Engineer: The target is immunogenic protein MPT63 from Mycobacterium tuberculosis.

Target sequence: AYPITGKLGSELTMTDTVGQVVLGWKVSDLKSSTAVIPGYPVAGQVWEATATVNAIRGSVTPAVSQFNARTADGINYRVLWQAAGPDTISGATIPQGEQSTGKIYFDVTGPSPTIVAMNNGMEDLLIWEP

Starting binder sequence: SEEERILEALLDELRRYARNAIRRSGSQDVADYAADNFAEIAANPDPIGVARQMLFNADYGNPDQ

Co-folded model of the target and the binder:
């Protein structure tokens, strides 16, 4: 069954079918943000979360554009993956045994979100909820 | 090069995935979401790596694999 669901602040793990790649994602501190995203036409209020990606087995390249902030009623807000400031989570490939921490940003155009989800375009894979 | 062939194969798979997602949902939000994914691949410092990660994510959701 997909998704894997956990509390905000917990690490949720993914593995390929043969167990050669294992990675973890932790997402916490979902809140409104005062960050300015230069050159991007933000439609709503910028929100942020702190994400850590952990290359447990094999190397991992973070795919940030697949994150959404979500309300309890199921309204999704798009990640501002173009945000490339010093606090933004890096897109650089992470060697096995290492991790990377940084912020991911969302364009919140409606009610306050409480959930972060990773979705592959068809279905949720990972969900962090209160 | 070998890397270019891998990238082209991964982009083709992501394109197929995006079309299937749009067809099933019928939503413009899904199409915009897929476009963001492709744009991230083009902009990432390791484009082949992030494309592989997106293919990993696509396969992870496949219940019969």
């Amino acid at each position: 069954a997909y998704p894997i669901t956990g509390k905000l602040g917990s690490e949720l793990t993914m593995t390929d079918t043969v167990g050669q790649v294992v990675l973890g994602w932790k997402v916490s501190d979902l809140k409104s943000s005062t960050a300015v995203i230069p050159g991007y036409p933000v439609a709503g209020q910028v929100w942020e979360a702190t994400a850590t990606v952990n290359a447990i087995r094999g190397s991992v390249t973070p795919a940030v554009s697949q994150f959404n902030a979500r309300t309890a009623d199921g309204i999704n807000y798009r990640v501002l993956w173009q945000a490339a400031g010093p606090d933004t989570i890096s897109g650089a490939t992470i060697p096995q045994g290492e991790q990377s921490t940084g912020k991911i940003y969302f364009d919140v155009t409606g009610p306050s979100p409480t959930i972060v989800a990773m979705n592959n375009g068809m279905e949720d894979l990972l969900i962090w909820e209160p | 090069s070998e890397e270019e062939r891998i990238l082209e194969a991964l982009l083709d798979e992501l394109r197929r995935y995006a079309r299937n997602a749009i067809r099933r949902s019928g939503s413009q939000d899904v199409a915009d979401y897929a476009a963001d994914n492709f744009a991230e691949i083009a902009a990432n410092p390791d484009p082949i790596g992030v494309a592989r990660q997106m293919l990993f994510n696509a396969d992870y959701g496949n219940p019969d694999q």

Analyst: Every structure here, and every gain, loss or tie, is computed rather than measured.

Engineer: With the starting binder as the template, the first round is V30T. Binder Val30, in helix 2, only grazes target Gly121. What happens?

Analyst: Predicted affinity is about the same, so the template stays. Thr30 makes no lasting contact with the target, which suggests that neither small side chain contributes much.

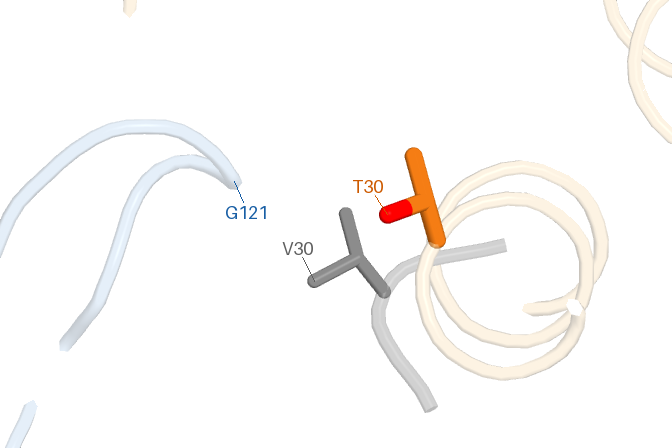
V30T is shown near target Gly121, with the old side chain gray, the new one orange and target residues blue. Throughout, dashed lines are the polar contacts of just the one model drawn; the text follows the consensus of the predictions, so the two can differ.

Engineer: Next come A21S and D36E. Binder Ala21 touches target Met122, while binder Asp36 forms a salt bridge with target Arg78 and rests against target Trp81.

Analyst: The predicted effect is neutral, and neither swap is kept. Ser21 lets go of Met122, while Glu36 retains both partners and adds a hydrogen bond to Trp81. Either acid seems able to pair with the arginine.

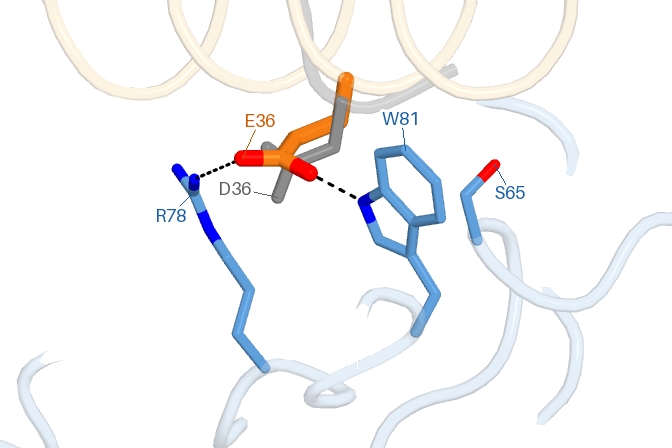
D36E is shown with target Ser65, Arg78 and Trp81.

Engineer: What about Y33Q? Binder Tyr33, in helix 2, lies against target Gln66, Asn120 and Gly121 and hydrogen-bonds to the backbone of target Asn119.

Analyst: Predicted affinity increases greatly, and this becomes the template. Gln33 keeps the backbone bond and gives up the packing. A flexible amide may meet this target loop more comfortably than tyrosine, though the contacts don't explain so large a gain.

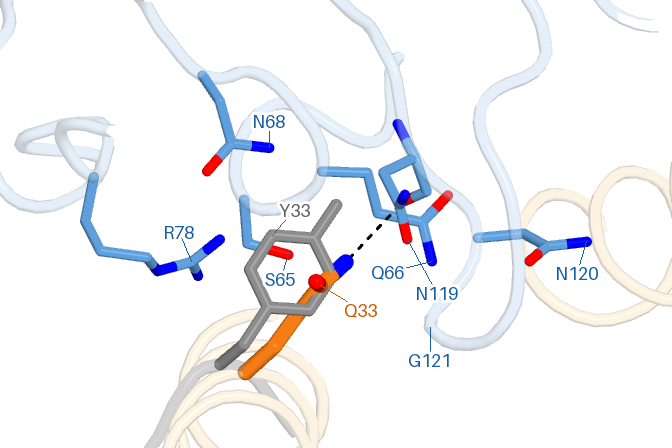
Y33Q is shown with target Gln66, Asn119, Asn120 and Gly121.

Engineer: Now V30Q with N57D. Binder Val30 brushes target Gly121. Binder Asn57, in helix 3, hydrogen-bonds to target Gln66, bonds through its backbone to target Asn120 and touches target Leu125.

Analyst: The pair is predicted to diminish binding sharply and is dropped. Gln30 gains hydrogen bonds to target Asn119 and Gly121, but Asp57 loses both of asparagine's bonds and sits near target Glu123. Those losses and repulsion between the acids are plausible causes, although the swaps aren't separated.

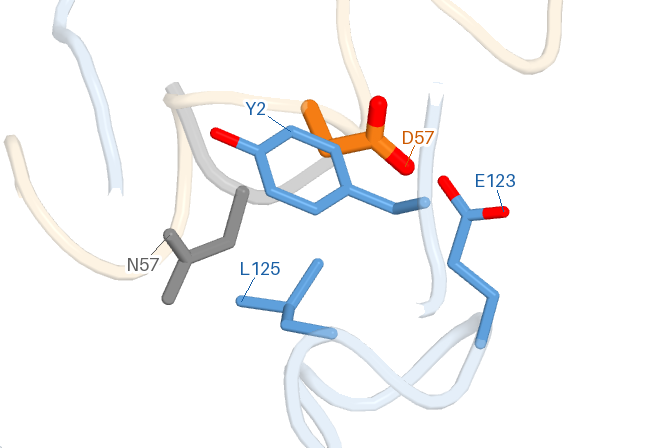
N57D is shown with target Tyr2, Glu123 and Leu125, with the old binder overlaid on the new pose.

Engineer: How do Y60V and G61N fare? Binder Tyr60 contacts target Tyr2, Met14 and Leu125. Binder Gly61, in the following loop, skims target Tyr2, Asn120, Glu123 and Leu125.

Analyst: Predicted affinity holds steady, as does the template. The smaller Val60 no longer reaches Met14, while Asn61 hydrogen-bonds to Glu123. The loss and gain may offset each other.

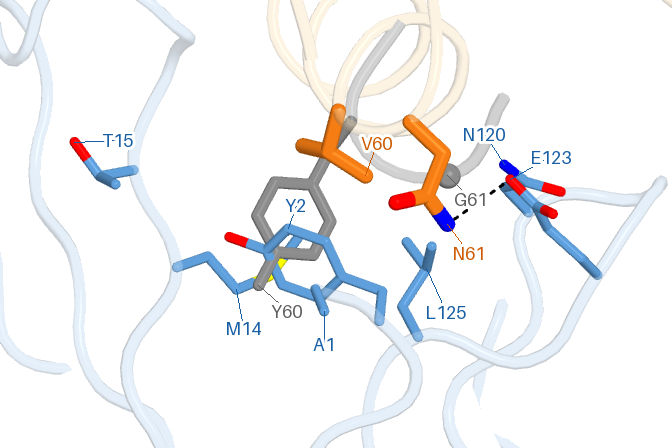
Y60V and G61N are shown with target Tyr2, Met14, Glu123 and Leu125.

Engineer: This round pairs Q33W with P63Y. Binder Gln33 bonds to the backbone of target Asn119, and binder Pro63 touches target Tyr2.

Analyst: Together they are predicted to boost binding, and both enter the template. Trp33 lies against target Gln66, Asn120 and Gly121, Tyr63 has no stable partner, and binder Asn37 gains a hydrogen bond to Gln66. Neither swap can take sole credit, but since tryptophan fits, bulk alone probably wasn't tyrosine's problem at position 33.

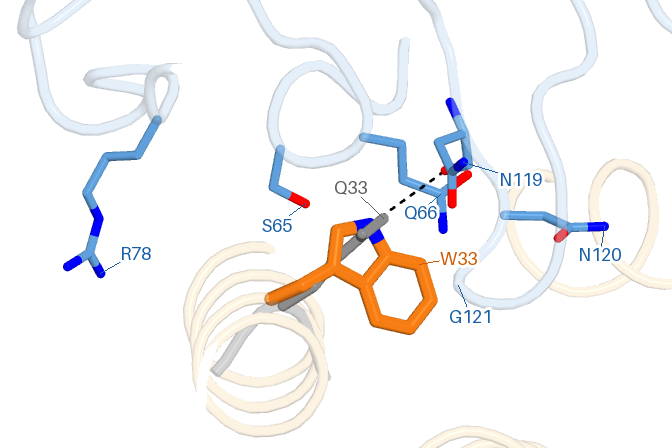
Q33W is shown with target Gln66, Asn119, Asn120 and Gly121.

Engineer: What of M54H and F56R, in helix 3? Binder Met54 touches target Ala63, and binder Phe56 covers target Met14, Thr15, Asp16, Val21 and Leu23.

Analyst: There is little change in predicted affinity, so neither is adopted. His54 keeps Ala63 and adds a hydrogen bond to target Gln66, while Arg56 retains only Asp16 and Val21. New polar contacts may compensate for the reduced hydrophobic cover.

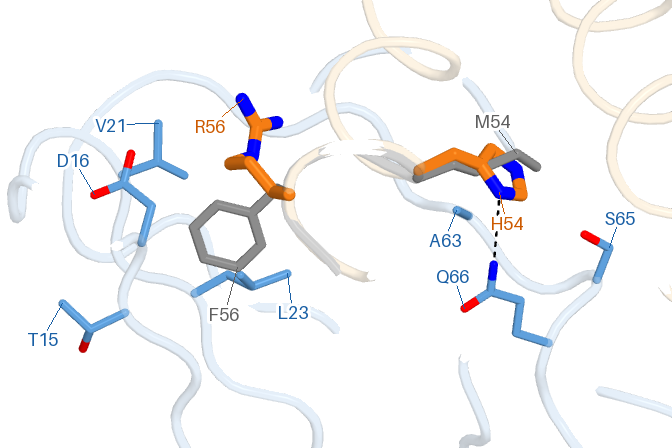
F56R and M54H are shown with target Asp16, Val21, Ala63 and Gln66.

Engineer: And N57I alone? Binder Asn57 still bonds to target Gln66 and Asn120 and touches target Leu125.

Analyst: The predicted effect is negative, so Asn57 stays. Ile57 sits against target Gln66, Met118 and Asn120 but makes neither hydrogen bond. Nonpolar contact appears to be a poor substitute for bonding to these amides.

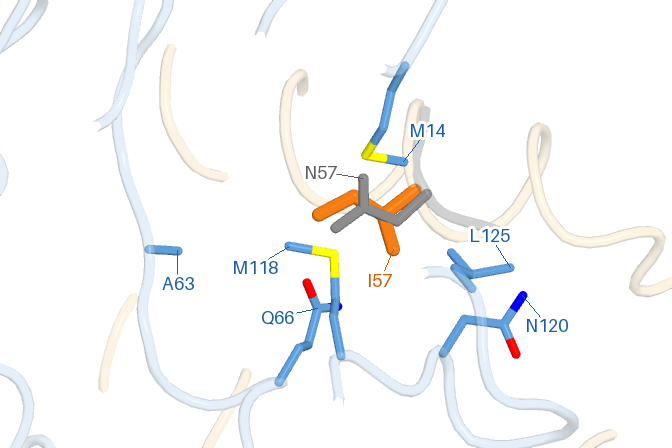
N57I is shown with target Gln66, Met118, Asn120 and Leu125.

Engineer: Next are W33Y, N37M, V50L and N62Q. Binder Trp33 meets target Gln66, Asn120 and Gly121, and binder Asn37 hydrogen-bonds to target Ser65 and Gln66. Binder Val50 touches target Thr61 and Ala63, and the backbone of binder Asn62 bonds to target Glu123.

Analyst: Predicted affinity decreases steeply, and the template stands. Leu50 and Gln62 preserve the old contacts, and Tyr33 bonds to the Asn120 backbone. However, Met37 has no steady partner, and binder Tyr17 loses its hold on Asn120. Disrupted hydrogen bonding is a likely cause, though no single swap can be blamed.

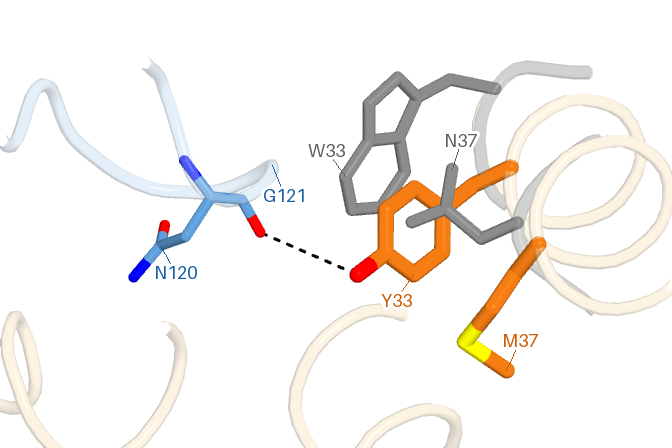
W33Y and N37M are shown with target Asn120 and Gly121, with the old binder overlaid on the new pose.

Engineer: What if D36E comes with N37K? Binder Asp36 engages target Arg78 and Trp81, and binder Asn37 bonds to target Ser65 and Gln66.

Analyst: The predicted effect is strongly negative, and both are discarded. Glu36 keeps the salt bridge, while Lys37 touches Ser65 and Gln66 without bonding to them. Since D36E was tolerated alongside A21S, suspicion falls on lysine, which brings a long, charged side chain to a neutral polar site.

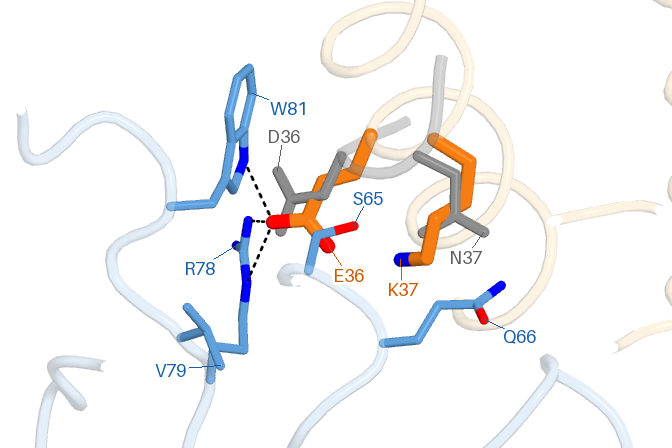
D36E and N37K are shown with target Ser65, Gln66, Arg78 and Trp81.

Engineer: How about N62Q by itself? Binder Asn62, in a loop, bonds through its backbone to target Glu123.

Analyst: Predicted binding is essentially unchanged, and the template keeps Asn62. Gln62 has no persistent contact, so that backbone bond seems dispensable. The salt bridge from binder Asp36 to target Arg78 also disappears without a net cost.

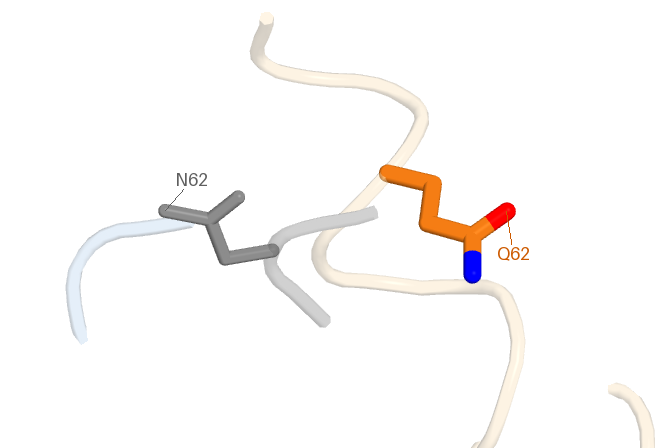
N62Q is shown with the old binder overlaid on the new pose and no target residue close enough to draw.

Engineer: Now D36F and A39V. Binder Asp36 and Ala39 both touch target Trp81, and Asp36 pairs with target Arg78.

Analyst: These swaps are predicted to diminish binding and aren't retained. Val39 still meets Trp81, and Phe36 contacts target Ser65, Val79 and Trp81. The salt bridge is gone, as is the bond from binder Asn37 to Ser65. The combined polar losses may matter, since the previous round lost the bridge without penalty.

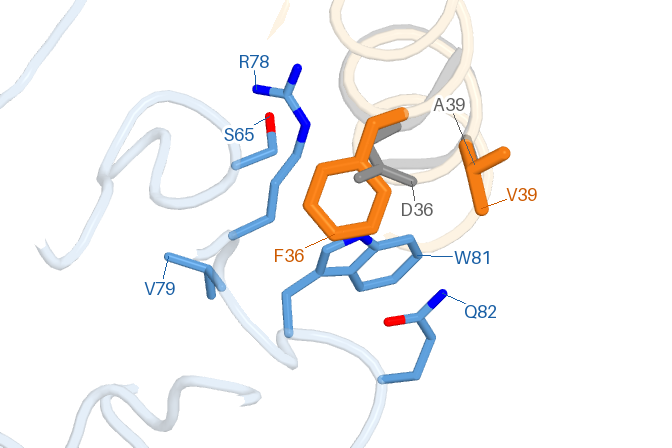
D36F and A39V are shown with target Ser65, Arg78, Val79 and Trp81.

Engineer: This round combines G49N, N57W, A58H and N62H. Binder Gly49 and Ala58 lightly brush target Thr61 and Asn120, respectively. Binder Asn57 bonds to target Gln66 and Asn120, and binder Asn62 to target Glu123.

Analyst: Predicted affinity decreases greatly, so none is kept. The binder can't be placed reliably on the target, leaving its new contacts unknown. Losing Asn57 would fit the other results at that position, but that is only an inference.

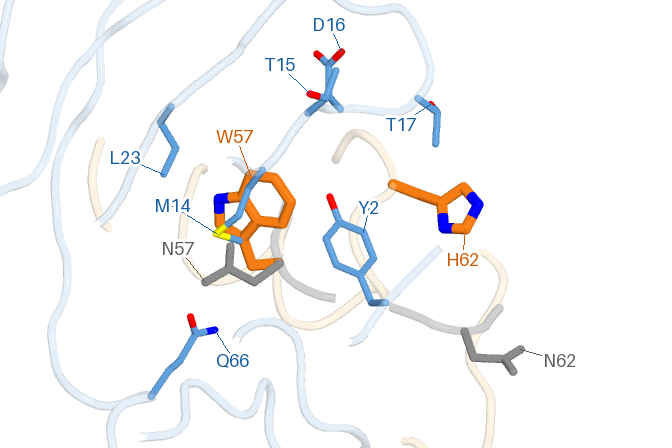
N57W and N62H are shown with target Tyr2, Met14, Asp16 and Gln66.

Engineer: What about N20R, W33Q, V50L and Y60L? Binder Asn20 touches target Met122, and binder Trp33 meets target Gln66, Asn120 and Gly121. Binder Val50 rests on target Thr61 and Ala63, and binder Tyr60 on target Tyr2, Met14 and Thr15.

Analyst: The predicted effect is positive, and all four join the template. Gln33 hydrogen-bonds to the backbones of target Asn119 and Gly121. Leu50 keeps valine's partners, and Leu60 retains Tyr2 and Met14. Arg20 hardly reaches Met122, but binder Arg24 gains a bond to that residue's backbone. Better bonding along this target loop may help, though the credit belongs to the set.

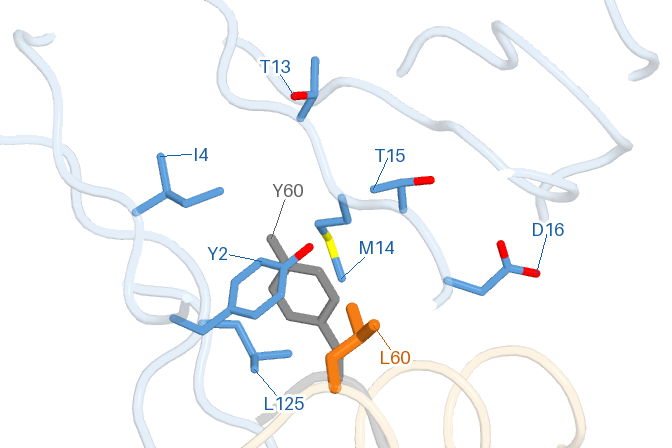
Y60L is shown with target Tyr2, Met14 and Thr15.

Engineer: And Y17T with N37Q? Binder Tyr17, in helix 1, hydrogen-bonds to target Asn120 and touches target Met122. Binder Asn37 now bonds only to target Ser65.

Analyst: Predicted affinity stays level, leaving the template unchanged. Thr17 keeps only Met122, and Gln37 bonds to target Gln66 instead of Ser65. Unlike methionine or lysine, glutamine preserves a neutral amide, which may explain why it is tolerated.

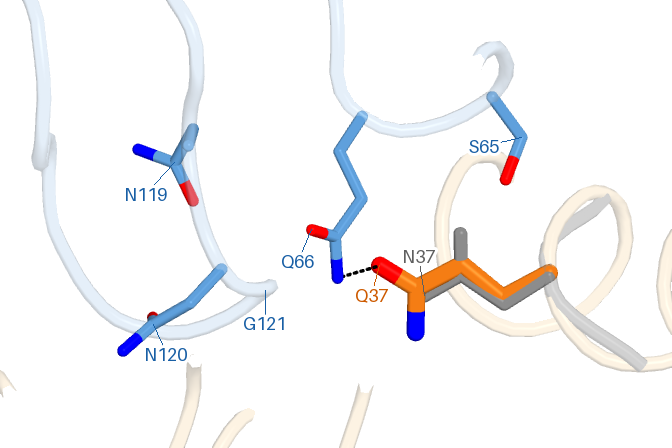
N37Q is shown with target Ser65, Gln66 and Asn120.

Engineer: Which design ranks highest overall?

Analyst: The one carrying N20R, Y33Q, V50L, Y60L and P63Y, whose predicted affinity is far above that of the starting binder.

Its sequence: SEEERILEALLDELRRYARRAIRRSGSQDVADQAADNFAEIAANPDPIGLARQMLFNADLGNYDQ

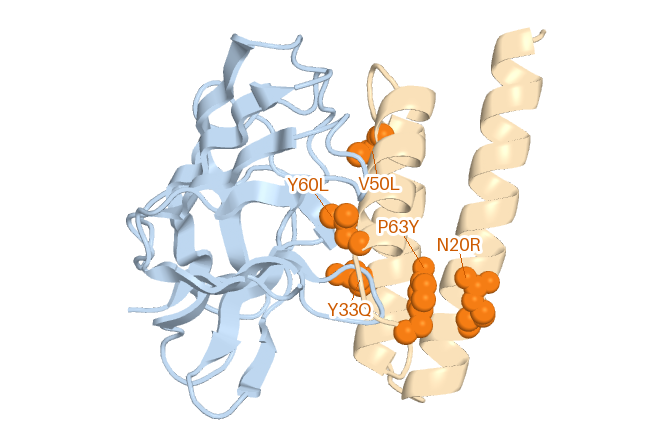
The whole final complex is shown with the target pale blue, the binder pale orange and side chains that differ from the start as orange spheres.

Engineer: So what does this target want from a binder?

Analyst: The predictions favor neutral amides facing target Ser65, Gln66 and the loop from Asn119 to Gly121. On the binder, that means Asn57, asparagine or perhaps glutamine at 37, and glutamine over tyrosine at 33, where tryptophan also appears acceptable.

They also favor an acid at binder position 36, beside target Arg78 and Trp81. Binder Glu40, never varied, bonds to target Val64 and Ser65, while binder Ala39 and Ala43 lie against Trp81. Binder Tyr17 and Arg24 hold target Asn120 and Met122, and binder Leu50, Met54, Phe56 and Leu60 supply hydrophobic contact around target Ala63 and Met14. Positions 17, 54, 56 and 60 tolerate other side chains, at least in paired swaps.

The predictions disfavor trading the binder's central polar groups for nonpolar bulk, or its amides for charges. That is clearest for isoleucine at 57. Combined swaps also argue against aspartate or tryptophan at 57, methionine or lysine at 37, and phenylalanine at 36.